User: How can a binder cover exposed methionines, leucines and a phenylalanine while accommodating the charged side chains around them? That is the problem at this site on a post-transcriptional regulator from Pullulanibacillus.

The target sequence is: MHTMDKPIVHGEWDKRLQDLKPFIESKLQEFRLLGLTHIKEKELWAFIKEKMEKEGKKQKKQEWHLYEVVGHIMSVSVNDYMNKIRLEMFQGEDLLTMTQELL

The starting minibinder is: DMSFLERELALAYIELRSLLKEDKKVKGKRIRRAVRNFRKALIAFIKKLKEVIEEMEEEEEEEEEEVEEMKAALANLESIDERLEAVLAAMS

Predicted starting complex, target first:
Amino acid sequence: MHTMDKPIVHGEWDKRLQDLKPFIESKLQEFRLLGLTHIKEKELWAFIKEKMEKEGKKQKKQEWHLYEVVGHIMSVSVNDYMNKIRLEMFQGEDLLTMTQELL
Amino acid sequence: DMSFLERELALAYIELRSLLKEDKKVKGKRIRRAVRNFRKALIAFIKKLKEVIEEMEEEEEEEEEEVEEMKAALANLESIDERLEAVLAAMS
């Protein structure tokens, strides 16, 4: 049985990170070409995992085929990420925390 | 327009946030430049937001609740700008 055939337990996507990394890197390059040049791979992957966490809870999904995780990686858009950023900025608490760290 | 300025502000925010999450070795000129760039984007966004609020207040059909929400957001952003000014002064 190939490791690509085994489902991933919901939330344990990092156990297959070696298989996912080329897709994450490709998406990161896409984001950077579209203007998000300062985003880190770790931040992008965390965002994708956050989306999968919410989707899995909504559907009560316990296991993920690798191709489903790849599909989520490939479908995430810059606009999705910018919406997250807008919410963080205008909540105000993150900016206030950041200014405290700088003083 | 507002969407362009909002995008520029968000991009500057991402850069600043990313630098703050790095090891302390990246402090100095890089972090000061990122704070300055974010503040420039913030000032431009605040200026445009004030113009939009003034235009909405001149239109007799505008929702008072929407205008008040925008004014609250403006006050919060102006407070953040004041903090950033103090940060840049401390870095100089």

Reply: Greasy surfaces need closely fitting partners, while charges need water or a polar neighbor. This binder meets the site with three helices. Every structure and effect on binding described here comes from computation rather than measurement. Each candidate is built on the baseline, the best design so far, and compared with it.

User: What happens with glutamine in place of the binder's Leu9?

Reply: It is predicted to diminish binding greatly. Leu9, on the first helix, rests against target Met89, and a polar amide probably suits that greasy neighbor poorly. The candidate has no reliable modelled placement, so its contacts are unknown.

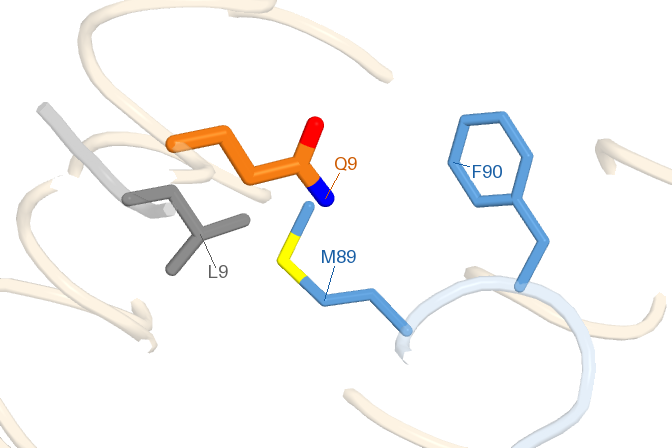
Glutamine (orange) in place of Leu9 (gray), with target Met89 and Phe90 (blue). These views use one predicted model apiece and draw its polar contacts as dashes; the text follows the consensus of the predictions, so the two can differ.

User: What about tyrosine in place of Glu6 and arginine in place of Leu20?

Reply: The pair is predicted to diminish binding. Tyrosine keeps the glutamate's contacts with target Arg86 and Phe90. Farther along the first helix, arginine retains target Met98 and forms salt bridges with Asp94 and Glu101, but gives up Leu102. Binder Ala10 also loses target Met89. Lost nonpolar packing may outweigh the new charge pairs, though neither replacement can be blamed alone.

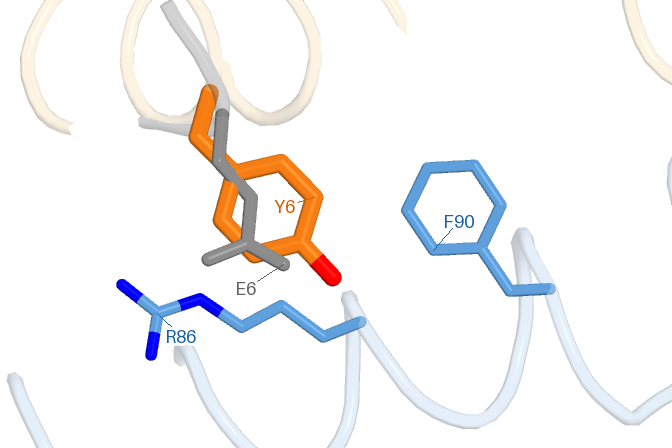
Tyrosine in place of Glu6, with target Arg86 and Phe90.

User: And leucine in place of Glu6, with lysine in place of Leu16?

Reply: Together they are predicted to diminish binding sharply. Leu16 lies against target Met98, where a charge may be unwelcome, and leucine at binder position 6 removes an acid beside target Arg86. Either could matter, and no dependable bound structure emerges.

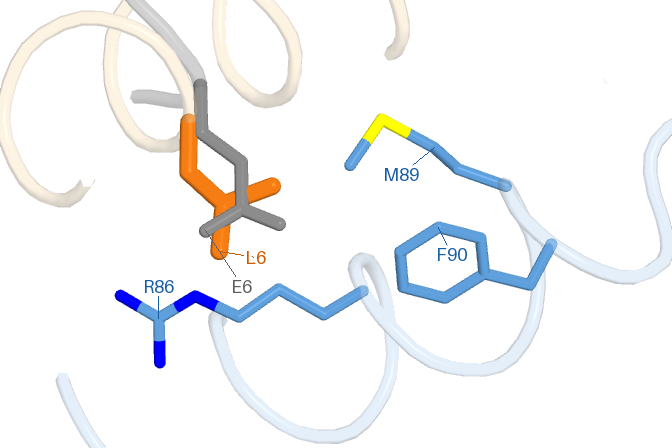
Leucine in place of Glu6, with target Arg86, Met89 and Phe90.

User: Suppose leucine in place of Glu6 comes with histidine in place of Tyr13?

Reply: This too is predicted to diminish binding greatly. Tyr13 reaches from the first helix to target Ile85, Glu88, Met89, Leu95 and Met98. A smaller, more polar ring may fill that space poorly, but the new arrangement is uncertain, and the leucine shared with the previous candidate could also be responsible.

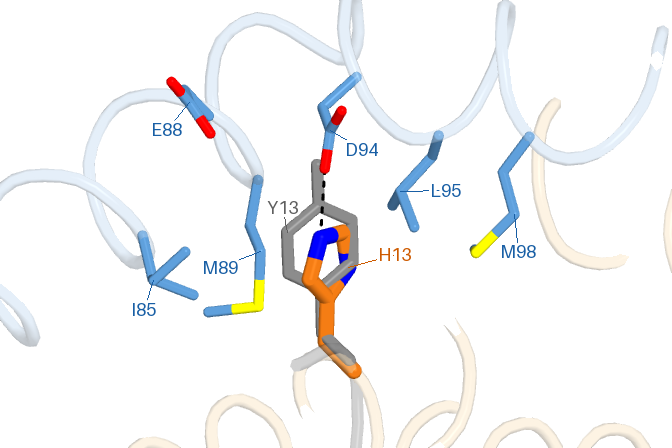
Histidine in place of Tyr13, with target Ile85, Glu88, Met89, Leu95 and Met98.

User: What does histidine in place of Leu11 do?

Reply: Predicted binding stays about level. The first-helix leucine touches target Leu36. Histidine keeps that contact, adds His38 and hydrogen-bonds to the target backbone at Gly35 and Thr37. Contacts elsewhere shift, with some packing lost on target Met89, Phe90 and Met98, so gains and losses may cancel. The replacement is not kept.

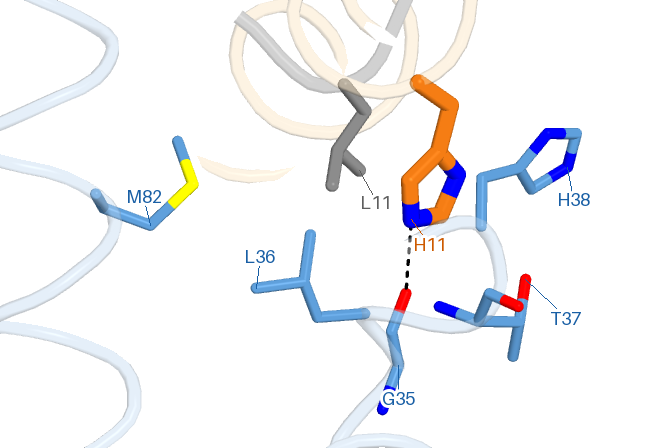
Histidine in place of Leu11, with target Gly35, Leu36, Thr37 and His38.

User: On the third helix, how does glutamine in place of Leu77 fare?

Reply: It is predicted to diminish binding severely. Leu77 sits against target Phe90, as does binder Phe45. The candidate cannot be placed with confidence, but the result suggests that this aromatic ring needs a hydrophobic partner here.

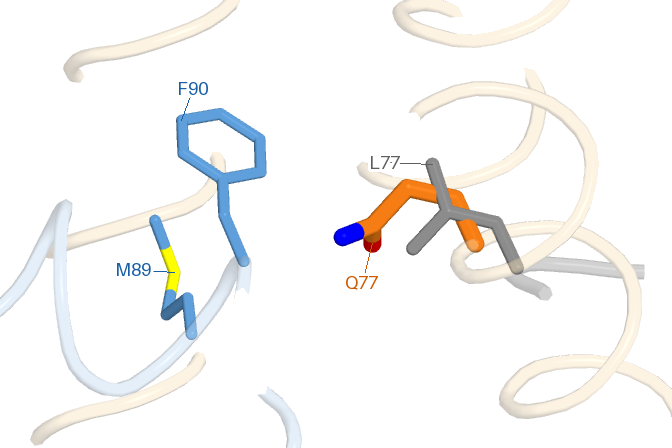
Glutamine in place of Leu77, with target Met89 and Phe90.

User: What about tyrosine in place of Glu15 and valine in place of Phe38?

Reply: Binding is predicted to be essentially unchanged, so neither is adopted. Tyrosine lies against target His38 as the glutamate does. On the second helix, the shorter valine loses the phenylalanine's contact with target Leu95. That contact may be dispensable, or new hydrogen bonds elsewhere, including one from binder Asn76 to the backbone of target Phe90, may compensate.

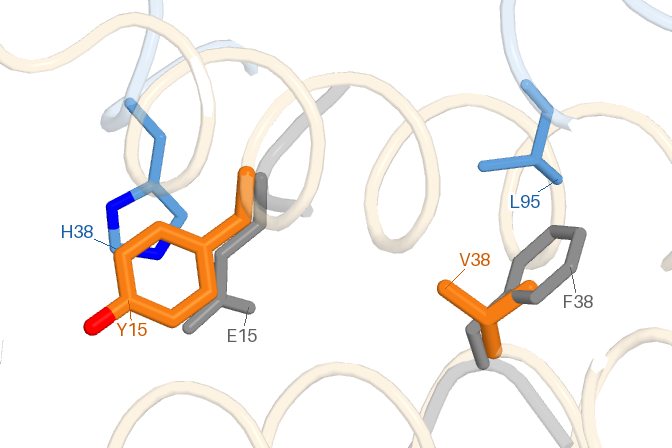
Tyrosine in place of Glu15 and valine in place of Phe38, with target His38 and Leu95.

User: And asparagine in place of Leu9, with phenylalanine in place of Leu20?

Reply: This candidate is predicted to diminish binding. In the baseline, Leu9 covers target Met89, and Leu20 meets target Met98 and Leu102. Another polar amide at position 9 is a plausible cause, given the glutamine result, but without a trustworthy structure or a separate test, the phenylalanine's role stays open.

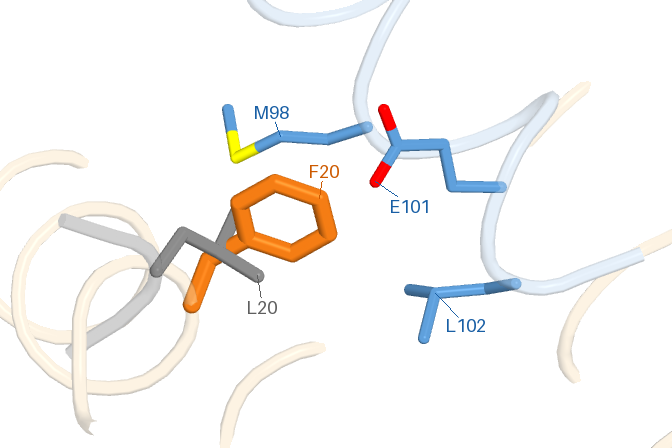
Phenylalanine in place of Leu20, with target Met98, Glu101 and Leu102.

User: What follows from serine in place of Glu6 and aspartate in place of Glu15?

Reply: Shortening both is predicted to diminish binding. Serine hydrogen-bonds to target Arg86 but no longer reaches Phe90, while aspartate still touches target His38. Binder Ala10 shifts from target Met89 to Met82, and binder Leu11 loses target Leu36. The added hydrogen bonding apparently does not repay the disturbed packing.

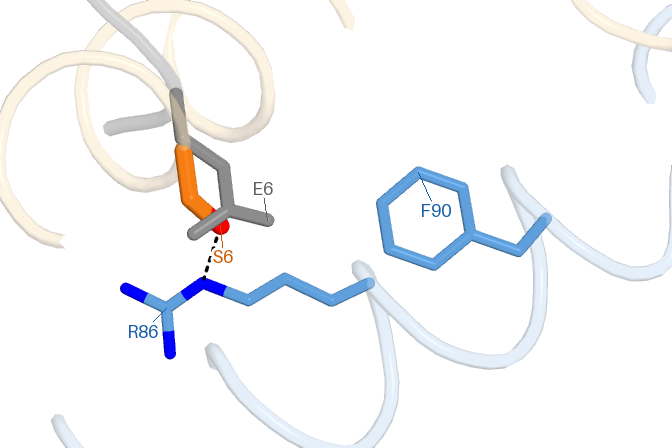
Serine in place of Glu6, with target Arg86 and Phe90.

User: How about arginine in place of Glu6 and alanine in place of Ile80?

Reply: These replacements are predicted to diminish binding, leaving the starting design as the baseline. Arginine brings a like charge near target Arg86, and alanine removes most of a third-helix side chain that meets target Leu95. Repulsion and a packing gap are both possible, but the bound geometry is unresolved.

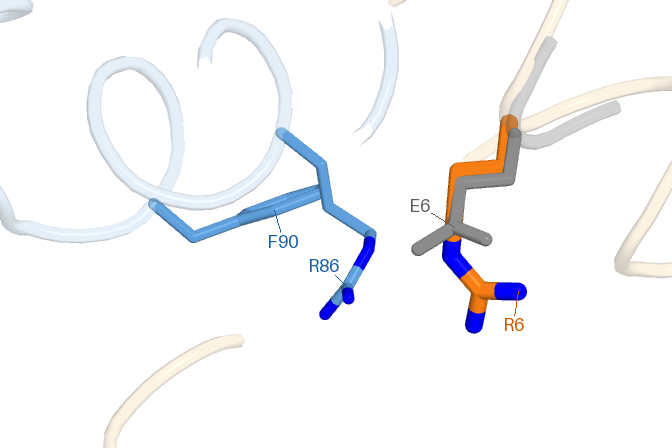
Arginine in place of Glu6, with target Arg86 and Phe90.

User: What does methionine in place of Leu11 do?

Reply: It makes little difference to predicted binding and is not kept. Methionine preserves the contact with target Leu36 and adds Gly35. With histidine also tolerated, this position beside a target loop seems permissive.

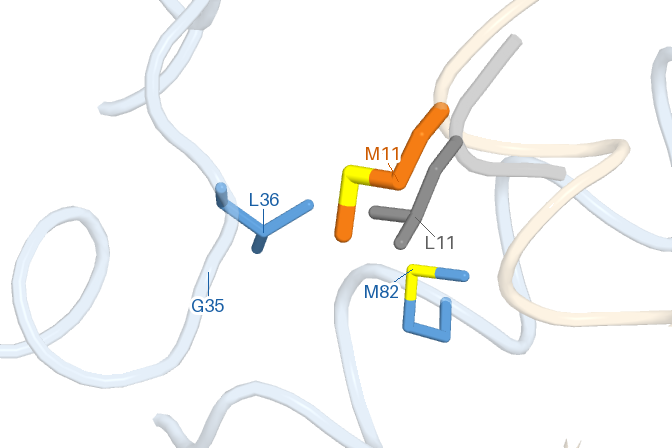
Methionine in place of Leu11, with target Gly35, Leu36 and Met82.

User: And serine in place of Arg17, with isoleucine in place of Ala73?

Reply: The combination is predicted to boost binding, and both enter the baseline. Serine gives up the arginine's hydrogen bond to target Tyr81 and salt bridge with Glu88, and only grazes Met98. On the third helix, isoleucine reaches target Phe90, where alanine has no consistent contact. Better coverage of that ring is a plausible explanation, although this candidate cannot separate the two replacements.

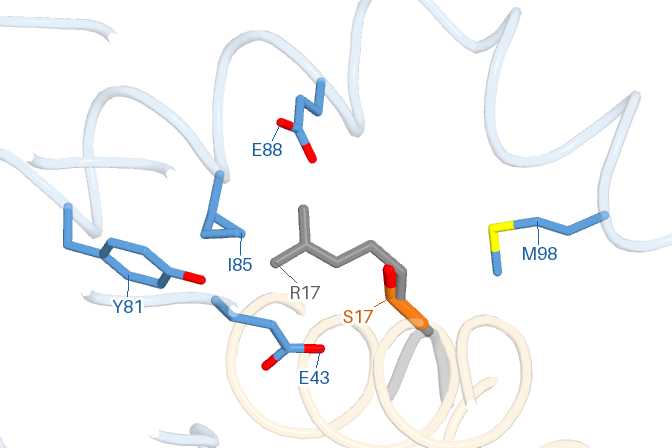
Serine in place of Arg17, with target Tyr81, Glu88 and Met98.

User: From there, what about arginine in place of Ser17 and threonine in place of Ile73?

Reply: Predicted binding holds roughly steady, so the baseline keeps Ser17 and Ile73. Arginine recovers its links to target Tyr81 and Glu88, and threonine still touches target Phe90. This candidate differs from the starting design only at position 73, which suggests that a modest branched side chain there is useful.

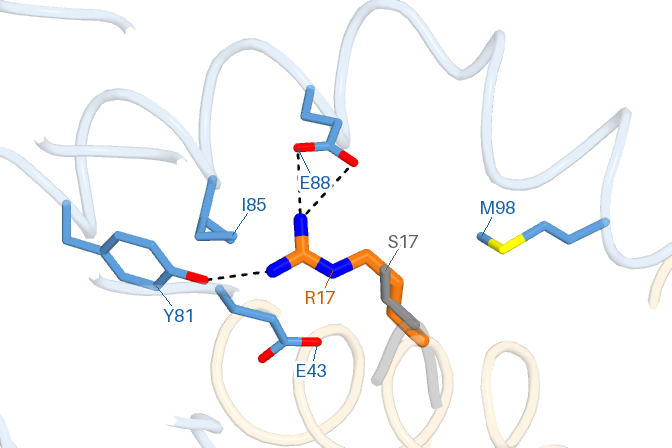
Arginine in place of Ser17, with target Tyr81, Glu88 and Met98.

User: What happens with tyrosine in place of Leu20 and glutamine in place of Ser79?

Reply: They are predicted to boost binding, and both are carried forward. Tyrosine keeps the leucine's contacts with target Met98 and Leu102 and adds packing and a hydrogen bond with Glu101. Glutamine, on the third helix, extends to target Leu96, whereas serine has no lasting partner on the target. Either could account for the gain.

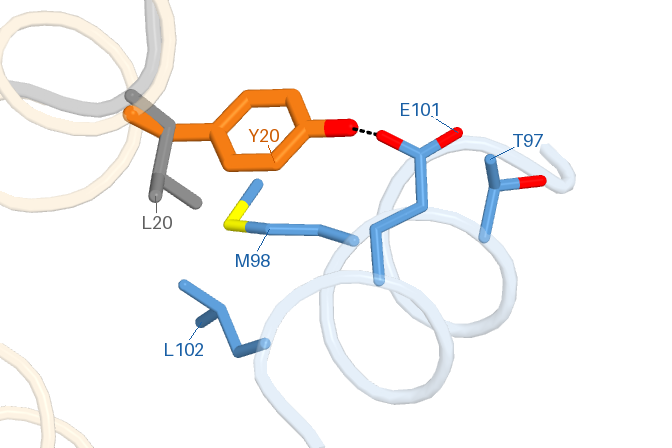
Tyrosine in place of Leu20, with target Met98, Glu101 and Leu102.

User: How does tyrosine in place of Ile73 fare?

Reply: It is predicted to diminish binding greatly, so isoleucine stays. Tyrosine still meets target Phe90, but binder Glu6 and Phe45 lose that ring even as Ile80 gains it, and binder Ala10 moves from target Met89 to Met82. The bulkier side chain probably disrupts a fit that accommodates isoleucine or threonine.

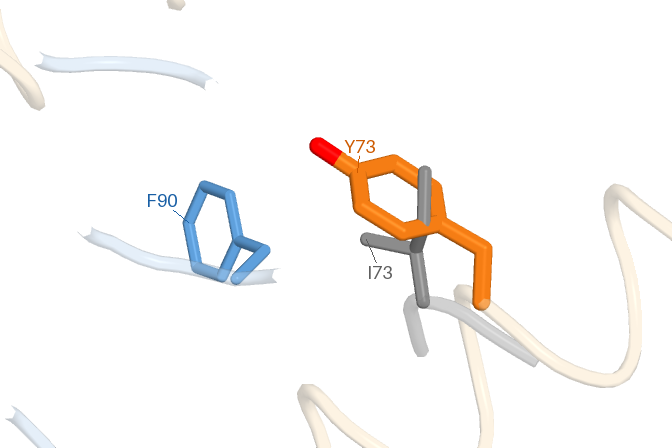
Tyrosine in place of Ile73, with target Phe90.

User: And leucine in place of Tyr20?

Reply: Restoring leucine is predicted to boost binding, giving a new baseline. It touches target Met98 and lacks the tyrosine's contacts with Glu101 and Leu102. Nearby, binder Leu16 shifts to target Leu95, binder Lys21 meets target Met98, and binder Asp23 pairs with target Lys42, but these exchanges do not clearly explain the gain. Only Gln79 distinguishes this candidate from the baseline that first carries Ser17 and Ile73, so the glutamine earns the credit for the advance over that design.

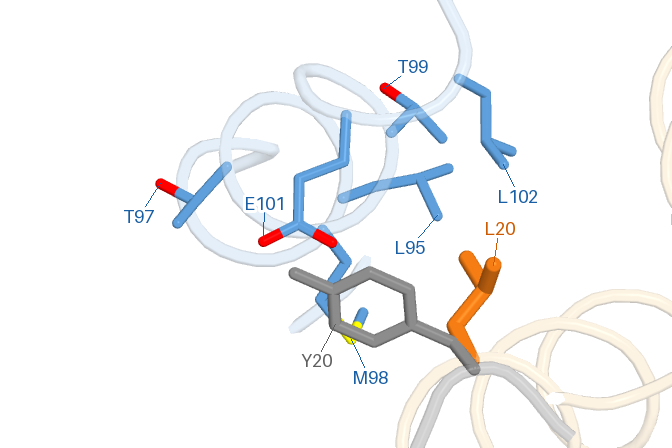
Leucine in place of Tyr20, with target Leu95, Met98, Glu101 and Leu102.

User: Which design comes out best overall?

Reply: That last candidate, which is predicted to boost binding greatly over the start. It has serine in place of Arg17, isoleucine in place of Ala73 and glutamine in place of Ser79.

Its sequence is: DMSFLERELALAYIELSSLLKEDKKVKGKRIRRAVRNFRKALIAFIKKLKEVIEEMEEEEEEEEEEVEEMKAILANLEQIDERLEAVLAAMS

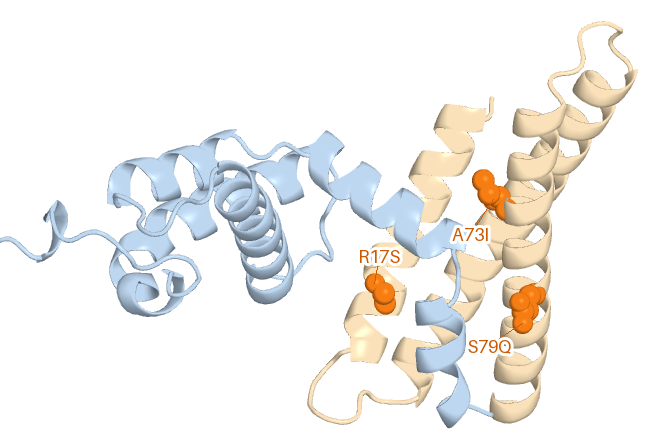
The final complex, with the target pale blue, the binder pale orange and the changed side chains Ser17, Ile73 and Gln79 as orange spheres.

User: So what does this target want from a binder?

Reply: The predictions favor snug hydrophobic cover for target Met89 and Phe90: leucines at binder positions 9 and 77, with a compact branched side chain at 73 joining Phe45 around the ring. They also favor glutamine at 79, reaching target Leu96, and leucine over tyrosine at 20, beside target Met98. Binder Glu6, Tyr13, Leu16 and Ile80 look worth keeping, though that evidence comes only from paired replacements. Glu6 offers an acid to target Arg86, while the other three pack around target Leu95 and Leu96.

Binder positions 11, 15, 17 and 38 appear more forgiving. The predictions disfavor polar amides at 9 or 77 and a large aromatic ring at 73, and they suggest that extra hydrogen bonds or salt bridges are an unreliable trade for well-fitted nonpolar packing.